# Minibinder design against an ArsR family transcriptional regulator

The target is an ArsR family transcriptional regulator from *Marinicauda algicola*.

Target sequence: MEKMNAIDALSALAHEARLDIFRLLVRAGEDGLPAGEISARLDMRQNTASTNLAILHRAGLVSQRREGRSVIYAADFAGMHGLVGFLMKDCCAETPARVDALLETLAPGKGDSPCLDCTSP

Starting binder sequence: NNHSLDEDRKAAHDRAFDEFVEAVEDFLEAIENAEGLSEEEEAKIDEATDNLLEKWRELVEFWPDKELREKAPVGGEVIEGLAIAELVARLRNR

Predicted starting complex, target first:
Amino acid sequence: MEKMNAIDALSALAHEARLDIFRLLVRAGEDGLPAGEISARLDMRQNTASTNLAILHRAGLVSQRREGRSVIYAADFAGMHGLVGFLMKDCCAETPARVDALLETLAPGKGDSPCLDCTSP
Amino acid sequence: NNHSLDEDRKAAHDRAFDEFVEAVEDFLEAIENAEGLSEEEEAKIDEATDNLLEKWRELVEFWPDKELREKAPVGGEVIEGLAIAELVARLRNR
Repeated sequence: MEKMNAIDALSALAHEARLDIFRLLVRAGEDGLPAGEISARLDMRQNTASTNLAILHRAGLVSQRREGRSVIYAADFAGMHGLVGFLMKDCCAETPARVDALLETLAPGKGDSPCLDCTSP
Repeated sequence: NNHSLDEDRKAAHDRAFDEFVEAVEDFLEAIENAEGLSEEEEAKIDEATDNLLEKWRELVEFWPDKELREKAPVGGEVIEGLAIAELVARLRNR
């Protein structure tokens, strides 16, 4: 991940409505939610929810998939992991082993090496 | 004693990192132990969240890049979210 991509993602979250959407989708898990449910739960106009979802999707923080005639939005784990990995490695290059251990704690089996204290992925 | 200033800043950075790691671990324990969302469980999760975000803000002050430092505080929300998403996925796959 490049620095400009990280800045764009952080900037996308530095907005009250988009942060509310992000928090909601994280807690919804892999099931995700359709835009209408997001707007209803956050008491947000549907066109505002759709615009903010598009911004979050472009930033790599939200994914979308089709289920029948519905589009379902979910927090994008790969995008989140990439951003955290960039931030921690850029911040803390002098402690690379500790950074790798933290990333393994946050996302076991998603790092460059096998998980040392968990079962096979 | 000018040679100790660099050592003092490195030690402070290491402590901030260690405290952040501890805050992440404490947050994961709080959400894993919650079976329902009673007021007490929500308060413990809120306290762990506040501490995680505080330790993140303290850690980012050591970053050399000014633009990242200014933008990075909201990145604590992504770290919190990553921890929640991974734990939720593991619990659903049990």

All structures and outcomes here are computational predictions, untested by experiment.

## Binder helices 1 and 3

Trial 1 makes the binder substitutions D18->F in helix 1 and L68->K and R90->N in helix 3. The variant greatly underperforms the starting design in silico and cannot be placed reliably on the target. Binder D18 normally pairs with target R98, L68 rests against target K3, I7 and F86, and R90 has no stable partner. A lysine beside target K3, on a largely nonpolar patch, may be unfavorable, though its effect is not isolated.

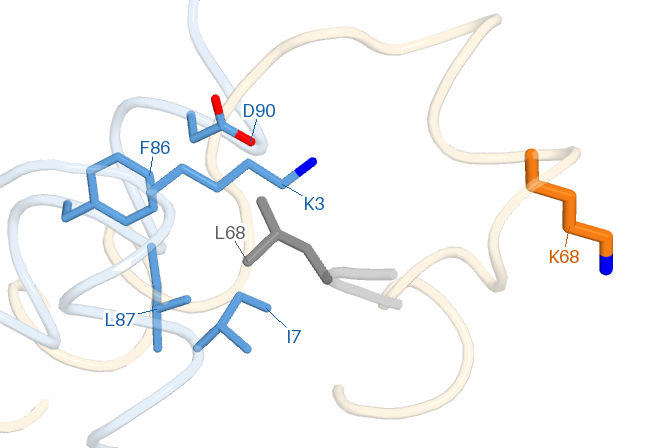
Binder L68->K overlaid on the earlier pose near target K3, I7 and F86, with the old side chain gray, the new one orange and target residues blue. Dashes in these pictures mark polar contacts in a single prediction; the text counts only contacts that most of the models share.

Trial 2, V21->E in helix 1, outperforms the starting design in silico and becomes the best design so far. The valine only grazes target L102, whereas the glutamate forms a salt bridge with target R98, alongside binder D18. Turning a nearly idle position into a charge pair probably explains the gain. Elsewhere, binder V78 picks up target F22.

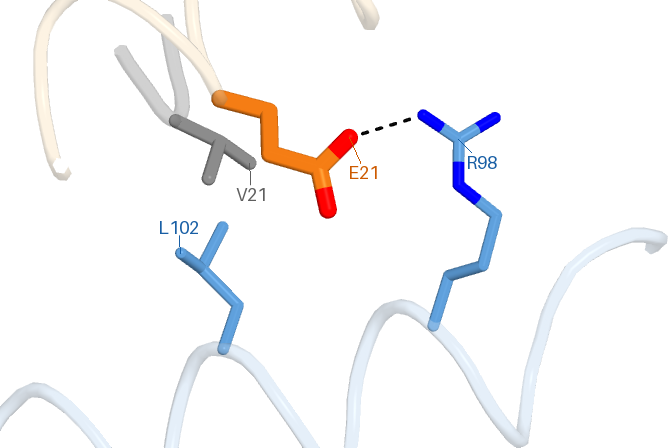
Binder V21->E with target R98 and L102.

Trial 3 combines H13->Y in helix 1 with I84->Y and A85->I in helix 3. It outperforms the best design so far in silico, and all three substitutions carry forward. Where histidine only brushes target C91 and C92, binder Y13 lies against target C92 and E94 and hydrogen-bonds to T95. Binder Y84 keeps target V26 and adds R27, while I85 extends from target F77 to V26 and M80. Larger side chains seem to cover available surface, but the credit cannot be divided among them.

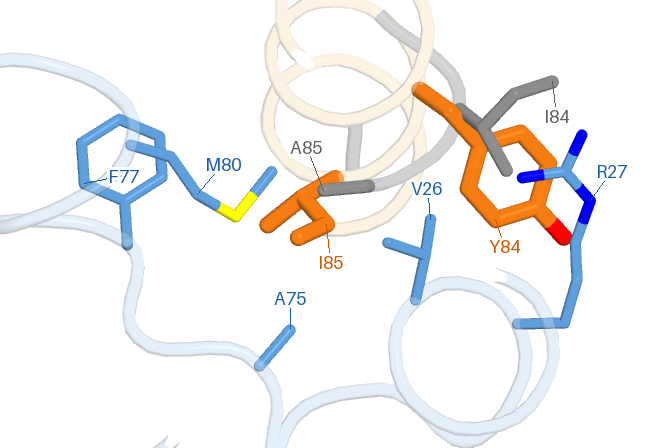
Binder A85->I and I84->Y with target V26, R27, F77 and M80.

## Helix 1 and the target surface from M88 to L106

With V24->K in helix 1, L59->V in helix 2 and L68->A in helix 3, trial 4 underperforms heavily in silico. No dependable complex is predicted. The lysine brings a charge to where valine meets target L102 and L106, and the other substitutions shorten the leucines facing target C92 and target K3, I7 and F86. Any of these could disrupt nonpolar packing.

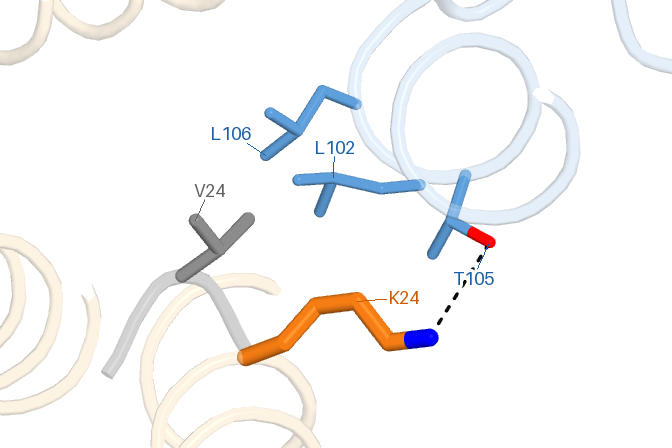
Binder V24->K with target L102, T105 and L106.

Trial 5 makes only F17->Q in helix 1 and underperforms the best design so far by a wide margin in silico. The phenylalanine sits among target M88, C92, R98, V99 and L102, but the glutamine merely skims target E94. Binder Y13 also loses target C92, E94 and T95. The large nonpolar ring appears to anchor this stretch of helix, holding its neighbor in place as well.

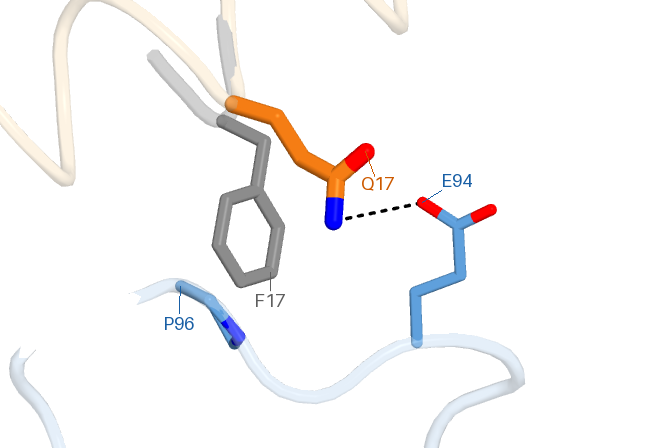
Binder F17->Q near target E94 and P96, with the old binder overlaid on the new pose.

In trial 6, F17->D, L59->E and E80->D alter each of the three helices, and the result severely underperforms in silico. Its position on the target is uncertain. Carboxylates replace both the F17 ring and the leucine beside target C92, and the acid paired with target R27 is shortened. Given trial 5, losing F17 may be enough, although the others could contribute.

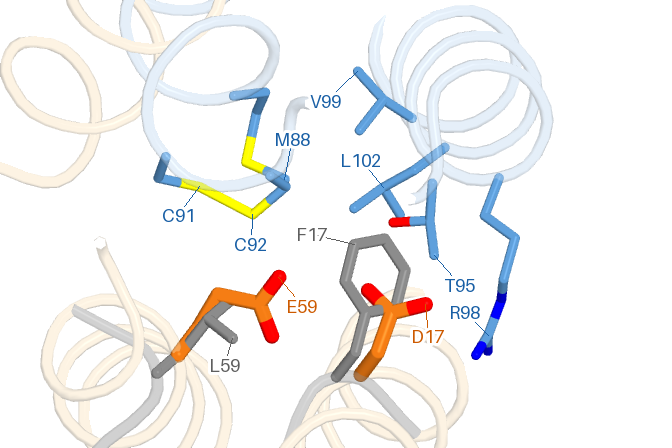
Binder F17->D and L59->E overlaid on the earlier pose near target M88, C91, C92 and R98.

## Around target L106 and the N-terminal helix

Trial 7 introduces V24->W in helix 1, W63->Y in the loop after helix 2 and E86->L in helix 3. This combination underperforms in silico. Binder W24 keeps target L102 and L106 and adds a hydrogen bond to T105. Binder Y63 hydrogen-bonds to the backbone of target L87 instead of to D90, and L86 trades target A107, P108 and K110 for F77 and L106. Losses elsewhere may outweigh the new contacts: binder F17 leaves target M88, I79 leaves target L106, and E67 loses its salt bridge to target K3.

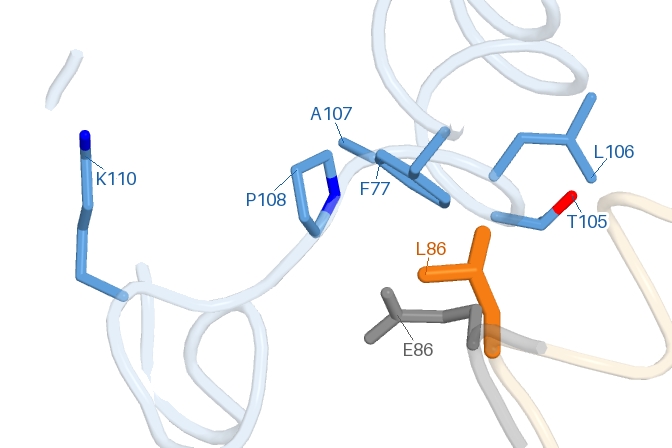
Binder E86->L with target F77, L106, A107, P108 and K110.

Y13->D in helix 1, with K71->E and Y84->F in helix 3, makes trial 8 strongly underperform in silico. The prediction settles on no clear arrangement. The aspartate removes the ring lying on target C92 and E94, the glutamate replaces a lysine that runs along target I7 and L10 and hydrogen-bonds to S11, and the phenylalanine drops a hydroxyl near target V26 and R27. The new acids are the larger chemical changes and so the likelier causes.

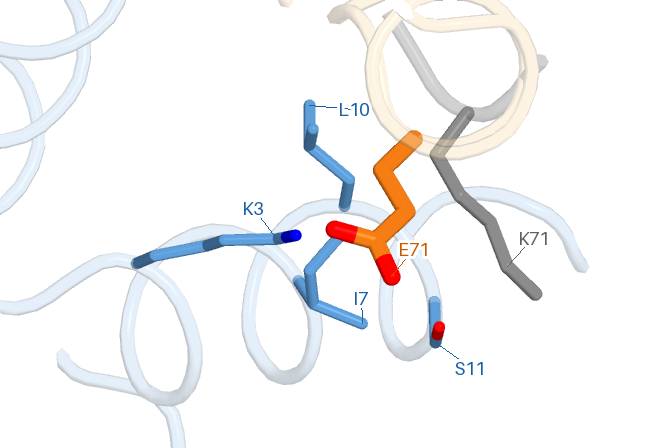
Binder K71->E overlaid on the earlier pose near target I7, L10 and S11.

Trial 9 pairs F20->Y in helix 1 with E86->I and greatly underperforms in silico. Binder Y20 retains target L102 but loses M88, perhaps because its hydroxyl fits that nonpolar site poorly. Binder I86 meets target F77, L106, A107 and P108. Although binder D14 gains a salt bridge to target R98, binder Y13, V24 and L59 lose target E94, L106 and C92 respectively. Either substitution could be responsible.

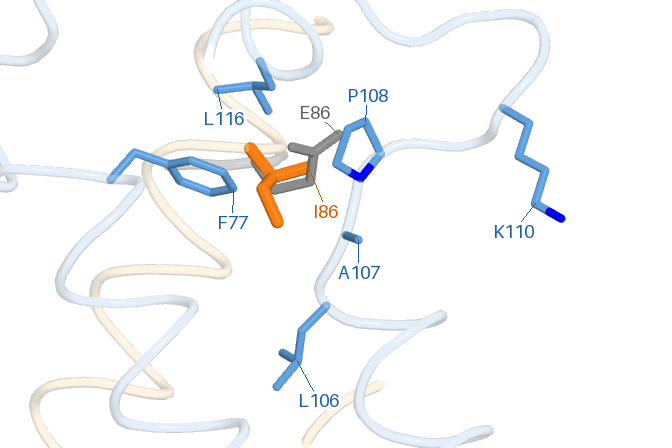
Binder E86->I with target F77, L106, A107 and P108.

The lone substitution in trial 10, L28->F in helix 1, underperforms in silico. The ring keeps target T105 and also reaches L106, but binder V24 loses that same leucine and binder Y13 loses target E94. Extra bulk here may simply displace a well-placed neighbor.

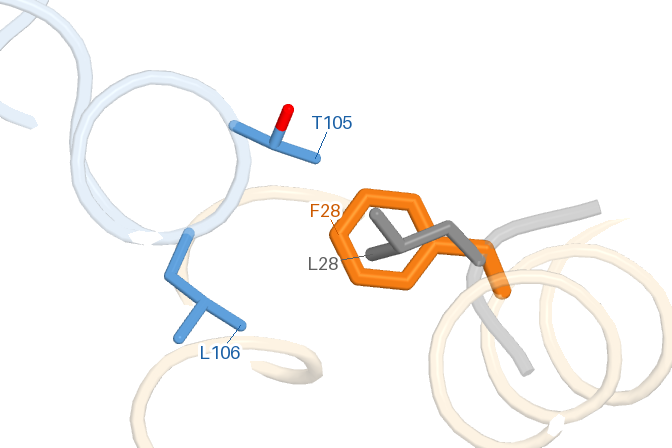
Binder L28->F with target T105 and L106.

## Helix 3 and the patch around target V84

Trial 11 places E67->D and I79->D in helix 3 and underperforms drastically in silico. No trustworthy binding geometry emerges. Binder I79 normally touches target V84 and L106, where burying an aspartate would probably be costly. The shorter acid at binder position 67 might also struggle to keep the salt bridge to target K3 and the contact with I7.

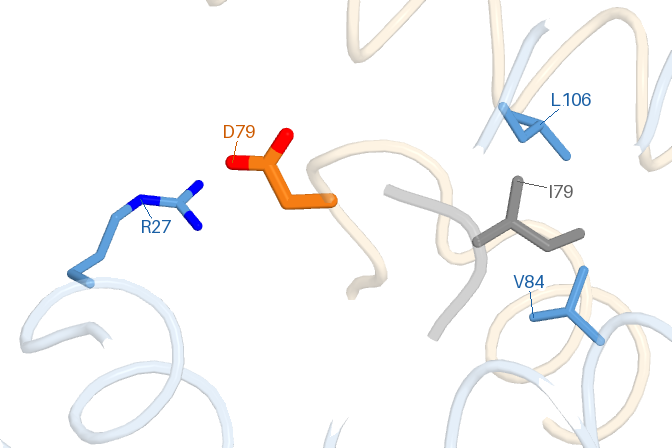
Binder I79->D overlaid on the earlier pose near target V84 and L106.

For trial 12, L59->M in helix 2 joins L68->Y and L82->A in helix 3. In silico it underperforms by a large margin, and its docking is unresolved. Binder L82 spans target F77, M80, H81, V84 and A107, a surface that alanine is probably too small to cover. The methionine near target C92 or the bulkier tyrosine near target I7 and F86 could also interfere.

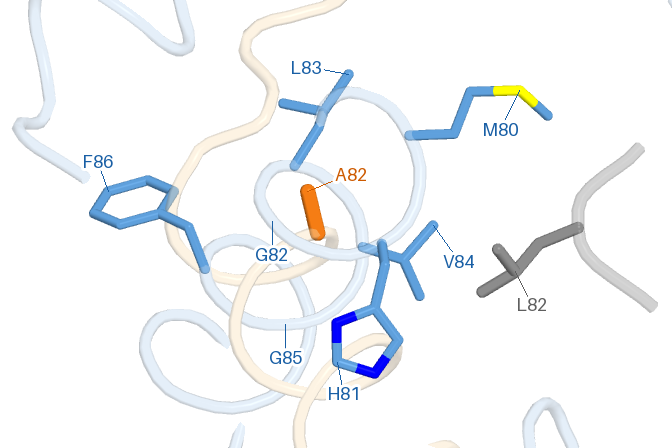
Binder L82->A overlaid on the earlier pose near target M80, H81 and V84.

Trial 13, with Y13->F in helix 1 and V78->I and A83->L in helix 3, underperforms in silico. Binder F13 stays on target C92 but loses E94 and, lacking a hydroxyl, the hydrogen bond to T95. Binder I78 exchanges target F22 for L13, and L83 makes fuller contact with target L106 than alanine does. Binder V24 loses target L106 and W63 loses its hydrogen bond to target D90, so the added nonpolar surface may not repay what is given up.

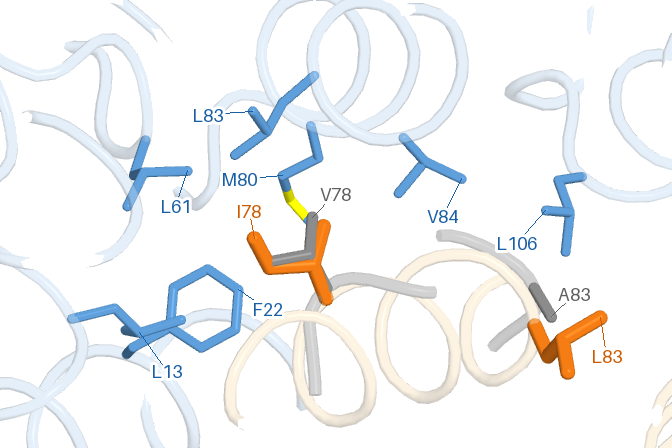
Binder V78->I and A83->L with target L13, F22, M80, V84 and L106.

## Polar edges and the binder loop

Trial 14 carries D18->E and E21->F in helix 1 and E86->D in helix 3, and it heavily underperforms in silico. The binder has no reliable placement. Both acids paired with target R98 are altered, including the glutamate gained in trial 2, and the side chain beside target A107, P108 and K110 is shortened. Losing binder E21 is a plausible but unisolated cause.

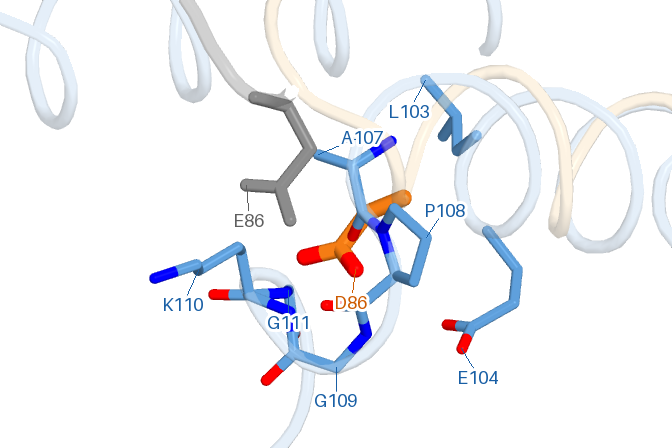
Binder E86->D overlaid on the earlier pose near target A107, P108 and K110.

Trial 15 carries W63->S in the loop and E86->R in helix 3. It outperforms the best design so far in silico, and both substitutions are kept. The serine gives up target L87 but still hydrogen-bonds to D90 and touches C91, while nearby binder P64 and D65 settle against target D90 and K3. The arginine donates hydrogen bonds to the backbone of target T105 and L106, which glutamate cannot do. A closer-fitting loop, a positive group at the end of that target helix, or both may explain the gain. It comes despite binder E80 losing its salt bridge to target R27 and K71 its hydrogen bond to target S11.

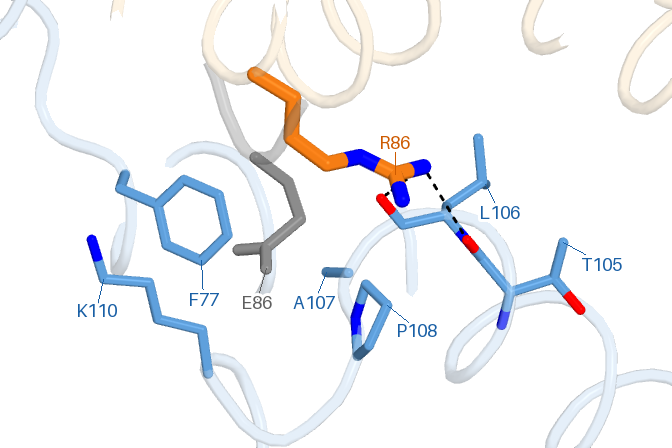
Binder E86->R with target T105, L106 and P108.

In trial 16, D18->E in helix 1 accompanies K71->V and V74->W in helix 3. The variant roughly matches the best design so far in silico and is not kept. Binder V71 covers target I7 and L10 as the lysine does, and W74 adds target A14 and L19 to L10 and L13. Binder E80 regains target R27, but E18 loses the salt bridge to target R98, F20 leaves target M88, and R86 loses its hydrogen bond to target L106. Gains and losses may cancel.

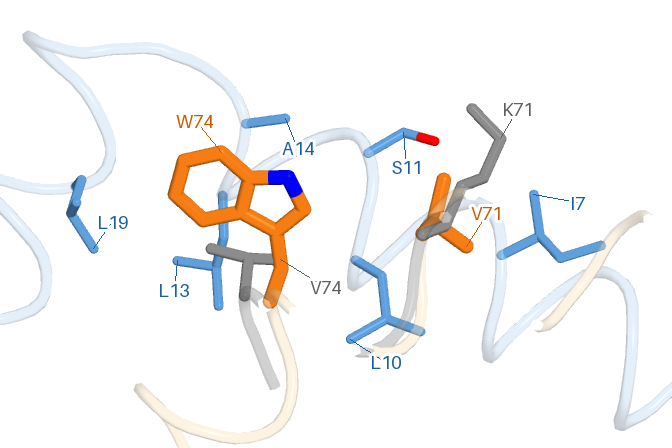
Binder V74->W and K71->V with target I7, L10, L13, A14 and L19.

F20->M in helix 1, D65->Y in the loop and A72->T in helix 3 make up trial 17, which greatly underperforms in silico. The complex is too uncertain to show why. The substitutions remove a ring from target M88 and L102, take away an acid paired with target K3, and enlarge a residue at the fringe of target L10 and L87.

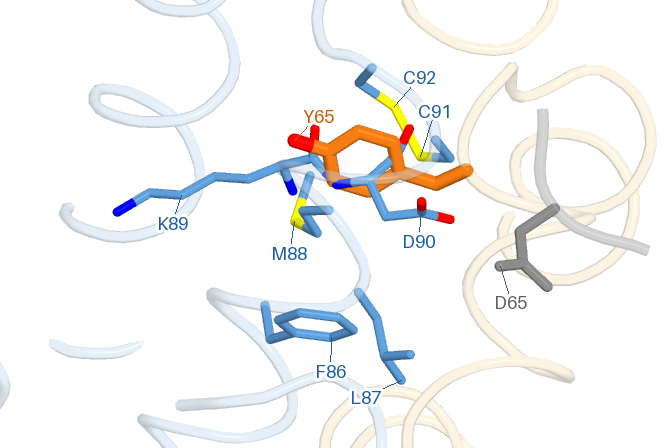
Binder D65->Y overlaid on the earlier pose near target F86, L87, D90 and C91.

## The whole interface

The best design overall comes from trial 15 and far outperforms the start in silico, with a confidently predicted interface. It carries H13->Y, V21->E, W63->S, I84->Y, A85->I and E86->R.

Final binder sequence: NNHSLDEDRKAAYDRAFDEFEEAVEDFLEAIENAEGLSEEEEAKIDEATDNLLEKWRELVEFSPDKELREKAPVGGEVIEGLAYIRLVARLRNR

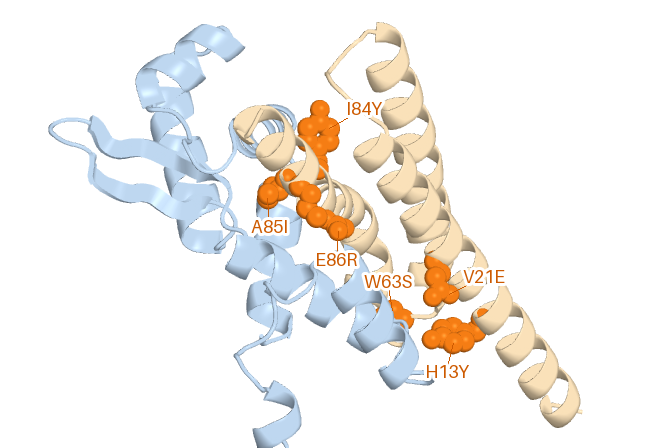
The final complex, with the target pale blue, the binder pale orange and side chains that differ from the start as orange spheres.

The predictions favor a broad nonpolar face. On binder helix 1, F17 has the clearest support as an anchor, and with F20 and V24 it covers target M88, V99, L102 and L106. Binder W56 and L59 cover target L87, M88, C91 and C92. On helix 3, the favored side chains are aliphatic: L68 against target I7 and F86, and V78, I79, L82 and I85 around target M80 and V84, with aromatic Y84 beside target V26 and R27.

Around that face, the predictions favor matched polar groups, most clearly an acid at binder position 21 for target R98. Hydroxyls at binder positions 13 and 63, for target T95 and D90, and an arginine at 86, for the backbone of target T105 and L106, are supported only in combination with other substitutions.

The predictions disfavor a polar side chain at binder position 17 and a phenylalanine at 28. Combined substitutions also argue, less directly, against charges at nonpolar positions 24, 59, 68 and 79, against replacing F20, and against trimming L68 or L82 to alanine.